Very short patch repair endonuclease is a bacterial enzyme that nicks DNA at T:G mismatches. The target here came from Burkholderiaceae, and its sequence may represent a single domain of the protein.

Target sequence: MTDKISQILRSKIMRSIKSSGTRPELLVRSLVFSLGYRYRLTRPKLPGRPDLIFPGRKKVIFVHGCFWHGHFWSVKECHLAREPAGEYWKTKLVRNVTRDLSVVEELHAIGWDVLIIWECQLANLSTVRENIVAFLGPSRTR

Starting binder, a miniprotein of 87 residues: QKKVEKIEKILKKAAKKYKNGELTIEELIKELAKLMRVLLKKANSGKDEEAKQLYKKLAKIAVKALKELFEELEEEFKKEEKKKKKQ

Folding the sequences together gives this model.
Amino acid sequence: MTDKISQILRSKIMRSIKSSGTRPELLVRSLVFSLGYRYRLTRPKLPGRPDLIFPGRKKVIFVHGCFWHGHFWSVKECHLAREPAGEYWKTKLVRNVTRDLSVVEELHAIGWDVLIIWECQLANLSTVRENIVAFLGPSRTR
Amino acid sequence: QKKVEKIEKILKKAAKKYKNGELTIEELIKELAKLMRVLLKKANSGKDEEAKQLYKKLAKIAVKALKELFEELEEEFKKEEKKKKKQ
Repeated sequence: MTDKISQILRSKIMRSIKSSGTRPELLVRSLVFSLGYRYRLTRPKLPGRPDLIFPGRKKVIFVHGCFWHGHFWSVKECHLAREPAGEYWKTKLVRNVTRDLSVVEELHAIGWDVLIIWECQLANLSTVRENIVAFLGPSRTR
Repeated sequence: QKKVEKIEKILKKAAKKYKNGELTIEELIKELAKLMRVLLKKANSGKDEEAKQLYKKLAKIAVKALKELFEELEEEFKKEEKKKKKQ
């Protein structure tokens, strides 16, 4: 019984830390590394500033926050984000989604493949792992 | 091939409707995002070169149709930021 109250308090504290420090892109970086892939975080002149860059494979991964990138516009249900009311956020989301589409086109035009991982998909790490491996191909880690 | 041509017609028709005032920018972007994100997911299955080529072709059409509108939205966003700084 005492542990339930402490656990509720710990969960509340961990949620606060998660929202301030732990990011979906950090989780994906850790997953990719644990699968045996090497990646870069920056590459000059590459469109869109991808979250993970694989120069030898000419592939990139973006990790999208579901609200900021409007996941709810392309799926019927997203458990992390719902479409906001009001013109202020509508304008920002239109801009962000338009930029997302443009960036993918730019990357494809210069020969790079693009994978998008949504924040809500991280609730099922086994599926995310499978998608990463299918996208990147065989690992070269020894 | 016929799916590529059908989708191209749909996209060009949607862009024309937007230009004529029959669609809002939000409605247009929602439809583009639905289609493009599904096609990108299929292209990333690793074995569907047709989907990859279709996505690339559609992205070029979408980007061209939206270039002017994106510039207008950037100007509106900058104006809103200036108003907030005066508060």

The site ran from the target's W73 and S74, along a helical face bearing V94, T98, L101 and E105, to a strand containing D113 and V114. The binder lay across it with its second and third helices. All complexes were modeled, so both the structures and the binding outcomes are predictions rather than measurements. Mutations always refer to the binder, and each mutant was built on and compared with the running best, initially the starting design.

The first mutant combined L32Q, L73Y, E74N and F77Y and was more likely to bind, by the model. On the third helix, N74 replaced a salt bridge to target R95 with a hydrogen bond, while the ring at 77 moved from R95 to target T91. Positions 32 and 73 remained marginal to the interface. No single mutation could be credited, and all four were carried forward.

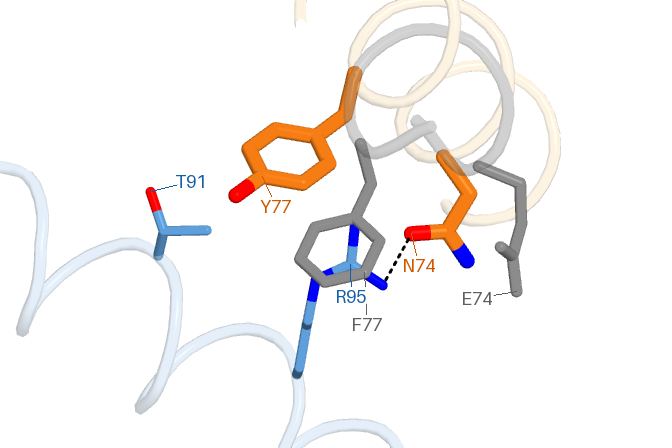
F77Y and E74N near target T91 and R95, with the old binder overlaid on the new pose, old side chains in gray, new ones in orange and target residues in blue. Here and below, any dashes link polar atoms that lie close in one sampled model; a bond that most other predictions lack is treated as absent in the text.

With K30N, V63Y and N74D, computed binding went down sharply. The model found no reliable placement for this mutant, leaving only the old contacts as clues. Binder K30 had lain against target W73 and paired with E83, a salt bridge that asparagine cannot make. Tyrosine may also have been too bulky where V63 had met target L101 and E105.

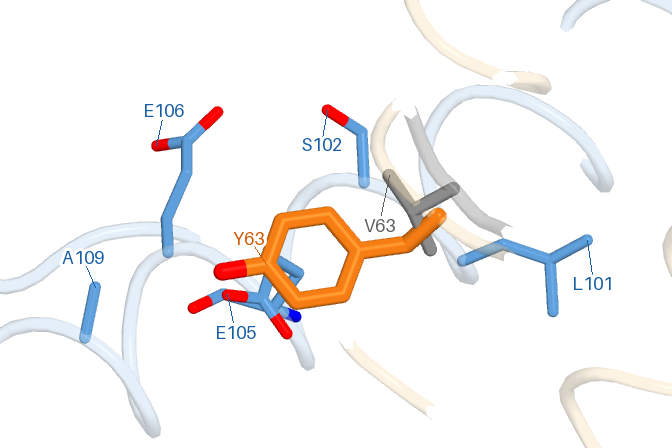
V63Y overlaid on the earlier pose, near target L101, S102, E105 and E106.

K30M alone was predicted to diminish binding. Methionine preserved the contact with target W73 but gave up the salt bridge to E83. Because it resembles lysine in length and flexibility, the result suggested that the positive charge mattered at this second-helix position.

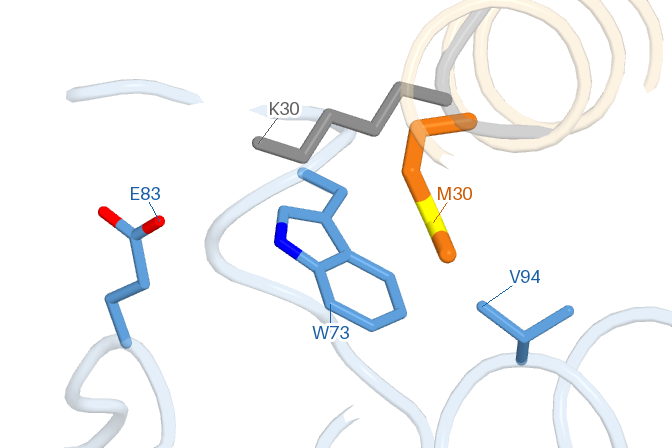
K30M with target W73, E83 and V94.

Q32D, F70I and Y73E were together predicted to be tolerated, with no clear gain, and were not kept. Binder F70 had covered target V94, R95 and T98, whereas isoleucine retained only T98. Binder E73 found no stable partner, Y77 left target T91, and position 32 stayed peripheral. The contacts did not explain why these losses cost so little.

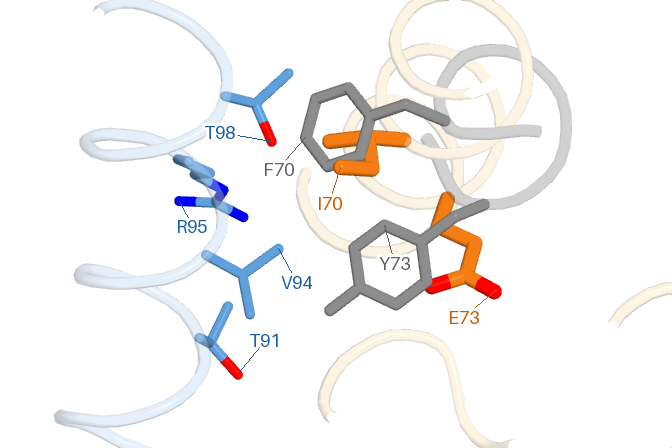
F70I and Y73E with target T91, V94, R95 and T98.

The next mutant carried K56D, K60E and F70Y and was far less likely to bind, by the model, which could not settle on a complex. Binder K56 had rested against target H108 and paired with D113, and K60 had lain beside target E105. Reversing both charges probably set acid against acid, although the hydroxyl added at 70 could also have contributed.

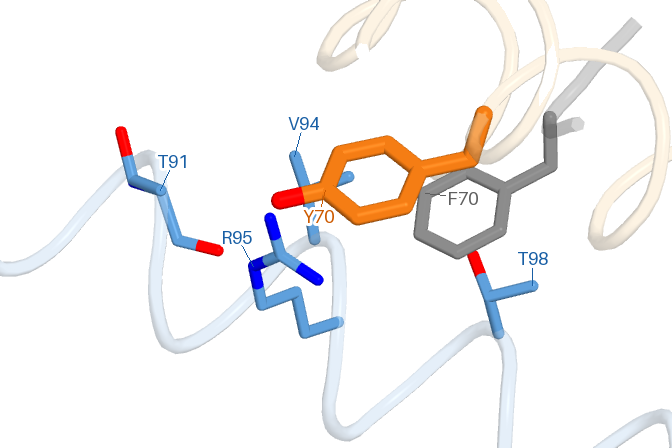
F70Y overlaid on the earlier pose, near target T91, V94, R95 and T98.

Computed binding went down with E26M. The glutamate, on the second helix, had contacted target W73 and formed a salt bridge with K90. Methionine touched target K90 and V94, but the ion pair was gone, and binder I29 lost its hold on target W73 and V97. The new nonpolar contact apparently did not repay those losses.

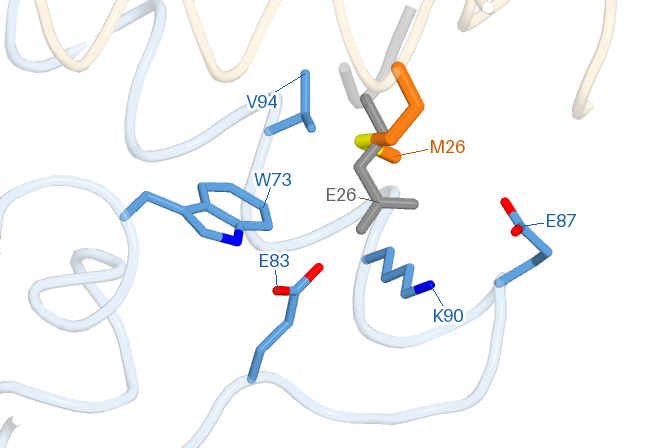
E26M with target W73, E83, K90 and V94.

F70L was predicted to boost binding. Where the phenyl ring had spread across target V94, R95 and T98, leucine settled against V94 and V97, and the binder shifted. Binder K30 exchanged its salt bridge for a hydrogen bond to the backbone of target F72, and binder A33 came against target S74. Leucine's shape probably suited the valine patch and allowed this new seating, which isoleucine had not produced. This mutant became the running best.

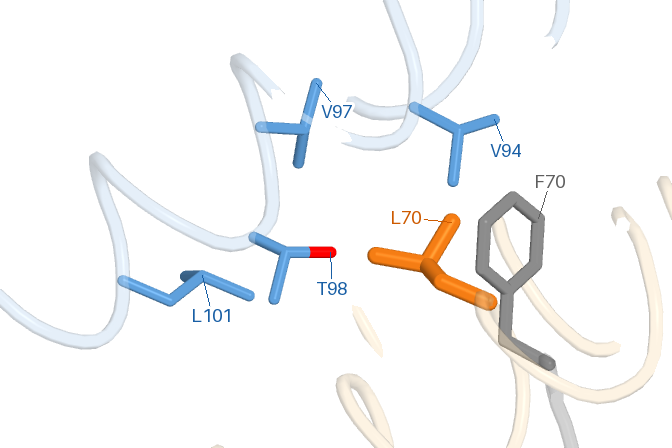
F70L with target V94, V97, T98 and L101, the old binder overlaid on the new pose.

The combination of M36W, K60H and L66V was predicted to be damaging. Tryptophan extended the contact at 36 from target L101 to V104 and I116, and H60 hydrogen-bonded to target E105. The shorter V66, however, no longer reached target L101, and the binder moved, breaking the bond from K30 to the target backbone. Local gains seemed to have come at the expense of the overall fit.

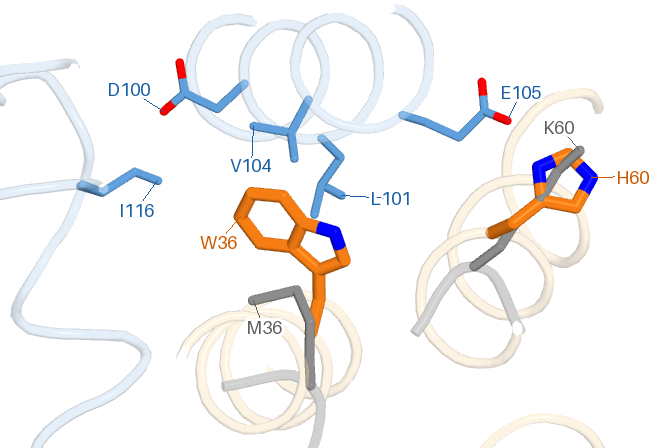
M36W and K60H with target L101, V104, E105 and I116.

I29T, K60G and K67S left the binder less likely to bind, by the model. In a shifted pose, T29 added target V94 and V97 to its contact with W73, and position 60 remained marginal. The clearest loss was at binder K67, whose hydrocarbon stem had lain on target L101 while its amine engaged S102 and E105. Serine did none of this, a plausible source of the decline.

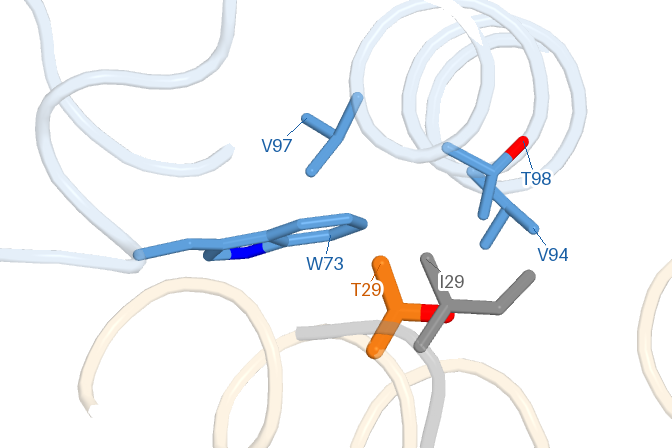
I29T with target W73, V94 and V97, the old binder overlaid on the new pose.

A mutant bearing E26Y, K67R, N74A and Y77H was predicted to diminish binding. Y26 removed an acid from beside target E83 and hydrogen-bonded to E83 and W73, but the binder shifted. R67 paired with target E106 instead of E105, A74 lost target V94, and H77 met target T91 instead of the G86, E87 and K90 surface that tyrosine had covered. The third helix's losses may have outweighed the gain at 26.

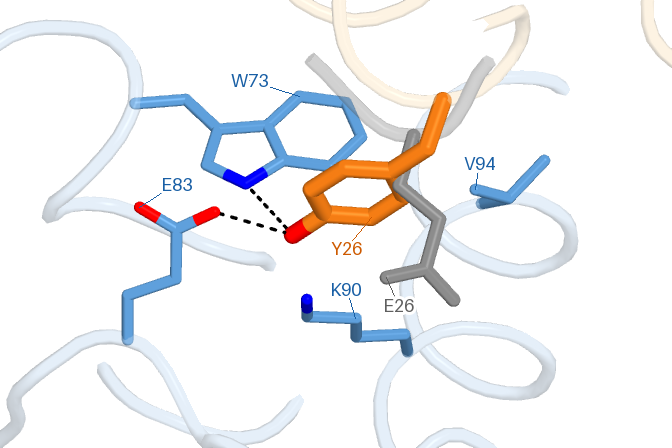
E26Y with target W73, E83, K90 and V94, the old binder overlaid on the new pose.

Computed binding fell steeply with A33K, N44M and K52E, and no dependable complex emerged. Each mutation had a possible cost. Lysine needed more room than A33 had occupied against target S74, and methionine could not reproduce the hydrogen bond from N44 to the backbone of target V114. Glutamate at 52 replaced a salt bridge to target D113 with like charges.

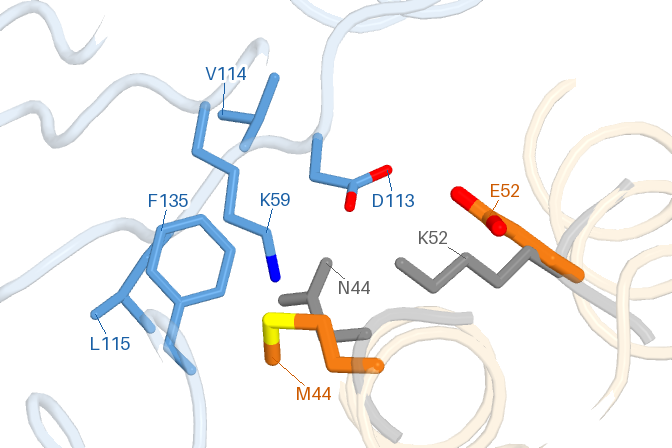
N44M and K52E overlaid on the earlier pose, near target K59, D113, V114 and F135.

K52S, V63M and N74L were predicted to be advantageous as a set. Serine gave up the salt bridge to target D113 but also removed a positive charge from beside target K59. M63 reached target V104 as well as L101 and E105, and L74 spread from target V94 onto K90 and T91. Nearby, binder L70 gained target W73, and binder Y73 hydrogen-bonded to target K90. Fuller nonpolar packing was a likely explanation, though no mutation was tested alone. All three joined the running best.

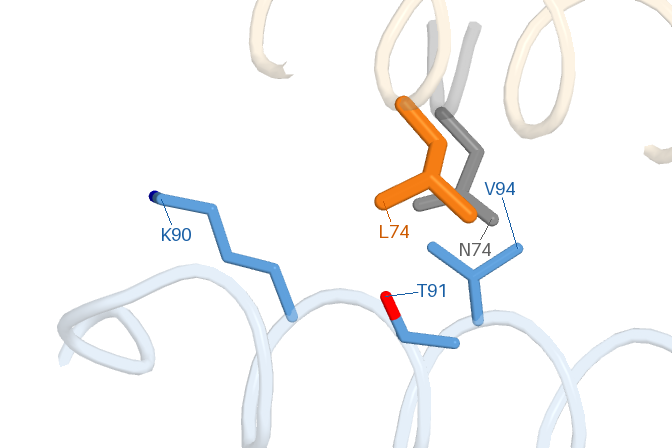
N74L with target K90, T91 and V94.

The mutant with K30E, R37A, L66A and E71N was much less likely to bind, by the model. Binder K30 had hydrogen-bonded to the backbone of target F72 and K76, and R37 to that of target S74. Neither replacement held a contact, as might be expected if backbone carbonyls there needed donors. A66 only grazed target L101, which binder M36 also lost, while position 71 stayed at the fringe.

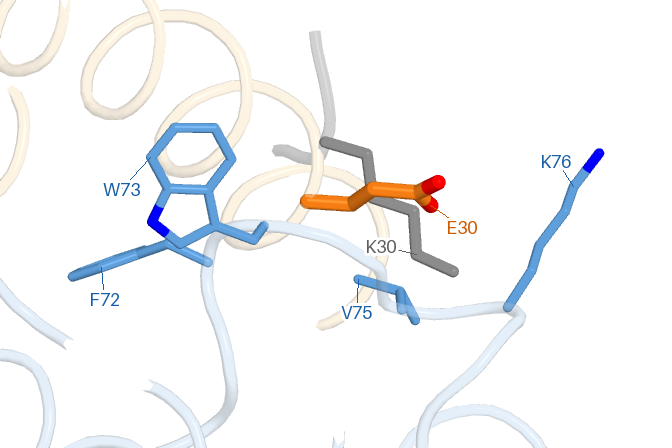
K30E with target F72, W73, V75 and K76.

N44L, K56L, L70F and Y73Q were predicted to be severely damaging, and the binder could no longer be placed with confidence. The leucines could supply neither the hydrogen bond from N44 to target V114 nor the salt bridge from K56 to target D113. The other mutations reversed the favorable change at 70 and removed a ring that had lain against target W73, K90 and V94. Any of these could have contributed.

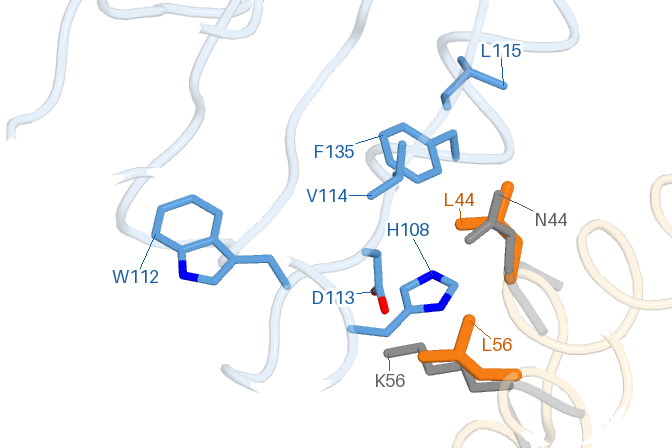
N44L and K56L overlaid on the earlier pose, near target H108, D113, V114 and F135.

With A33N, E71Q, Y73S and L74F, computed binding went down. N33 added hydrogen bonds to target W73 and S74, F74 kept the same partners as leucine, and Q71 lost only faint contacts. Serine at 73, however, surrendered the tyrosine's packing and its hydrogen bond to target K90. That was the most visible cost, suggesting that the tyrosine had become useful in this pose.

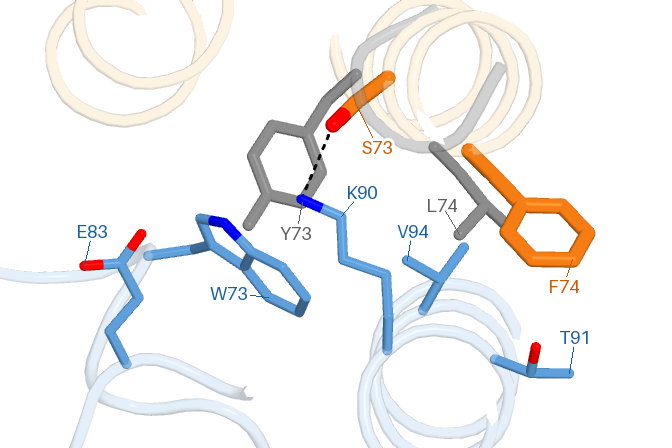
L74F and Y73S with target W73, K90, T91 and V94.

The model rated A33L, K56R and K67R together as less likely to bind. Both arginines kept the lysines' salt bridges, although R67 lost the hydrogen bond to target S102. L33 met target W73 rather than S74, and binder K30 lost its bonds to the target backbone. The larger residue at 33 may have disturbed its neighbor.

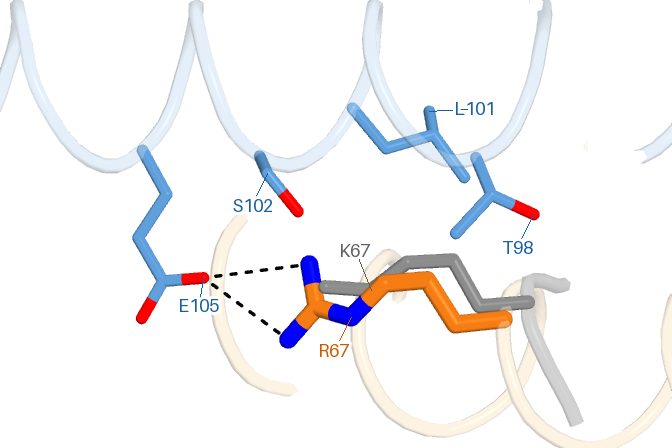
K67R with target T98, L101, S102 and E105.

L66I, L70K, Y73W and Y77P were predicted to diminish binding greatly. The binder adopted a different pose, with I66 on target T98, the new tryptophan on target V94 and R95, and neither K70 nor P77 in lasting contact. A charge was probably ill suited to the nonpolar patch that L70 had filled, and proline both removed a ring and risked distorting the third helix.

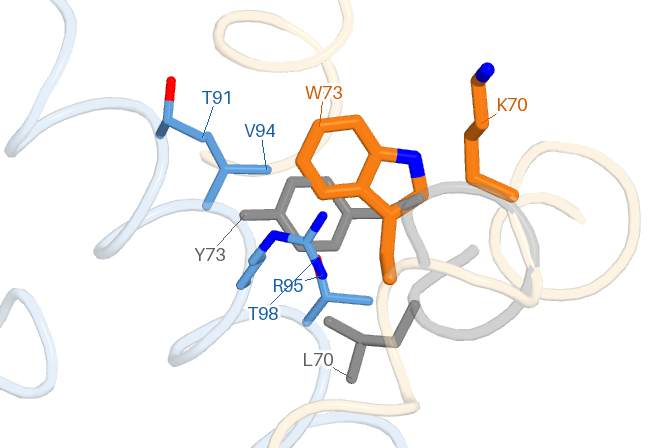
Y73W and L70K with target T91, V94, R95 and T98, the old binder overlaid on the new pose.

Computed binding declined with K30S, L39I and K78L. Position 39 stayed off the interface, and L78 touched target E87 as lysine had. The short S30 bonded to the backbone of target W73 instead of F72 and K76, while binder R37 and M36 lost target S74 and L101, respectively. The changes pointed to position 30, consistent with the earlier result for K30M.

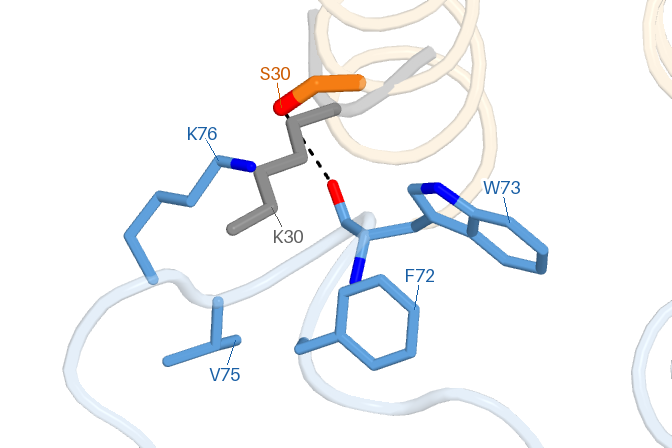
K30S with target F72, W73, V75 and K76.

K30R, R37K and L40M left computed binding essentially unchanged and were not adopted. R30 kept the hydrogen bond to the backbone of target F72 and lay along S74, V75 and K76. K37 lost the arginine's bond to target S74, whereas M40 made firmer contact with target V104 and V114. Gains and losses may have canceled, and a long cation at 30 appeared to be acceptable in either form.

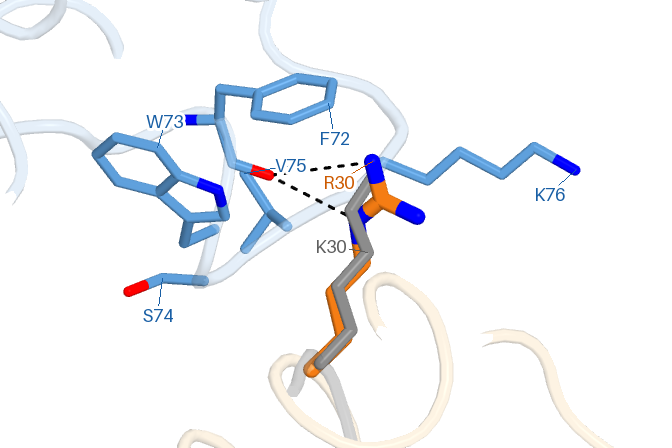
K30R with target F72, W73, S74, V75 and K76.

The best design overall was the twelfth mutant, which carried L32Q, K52S, V63M, F70L, L73Y, E74L and F77Y relative to the start. By the model, it was far more likely to bind than the starting design, and its interface was predicted with confidence.

Final binder: QKKVEKIEKILKKAAKKYKNGELTIEELIKEQAKLMRVLLKKANSGKDEEASQLYKKLAKIAMKALKELLEEYLEEYKKEEKKKKKQ

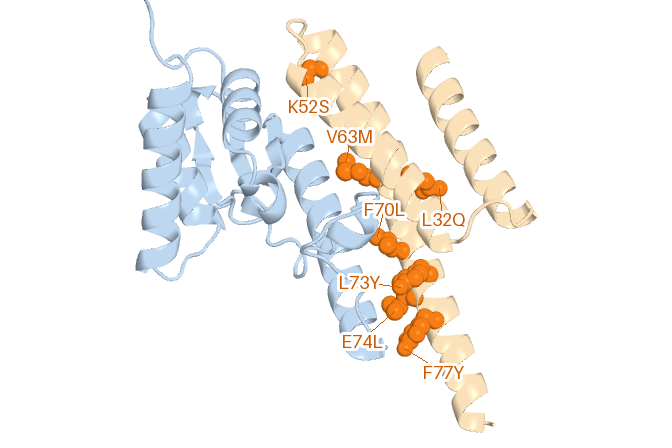
The whole final complex, with the target in pale blue, the binder in pale orange and side chains that differ from the start as orange spheres.

The predictions favored a nonpolar center held between polar anchors. On the binder's third helix, leucine at 70 suited target W73, V94 and V97, and was the only gain traced to a single mutation. Around it, the favored design placed M36, M63 and L66 against target L101, leucine at 74 against target K90, T91 and V94, and tyrosines at 73 and 77 along the surface around target K90.

At the edges, the model preferred a long, positive side chain at binder position 30, reaching the target backbone at F72, with a small alanine at 33 and a hydrogen-bond donor at 37 beside target S74. It also favored N44 for the backbone of target V114, and lysines at 56 and 67 for target D113 and E105, although these preferences rested on combined mutations. The changes to avoid, on the same predictions, were loss of the positive charge at 30, acids facing target D113 or E105, shortened side chains over target L101, a charge at 70 and proline within the third helix. Extra contacts at one position were no assurance of better predicted binding when established ones were lost elsewhere.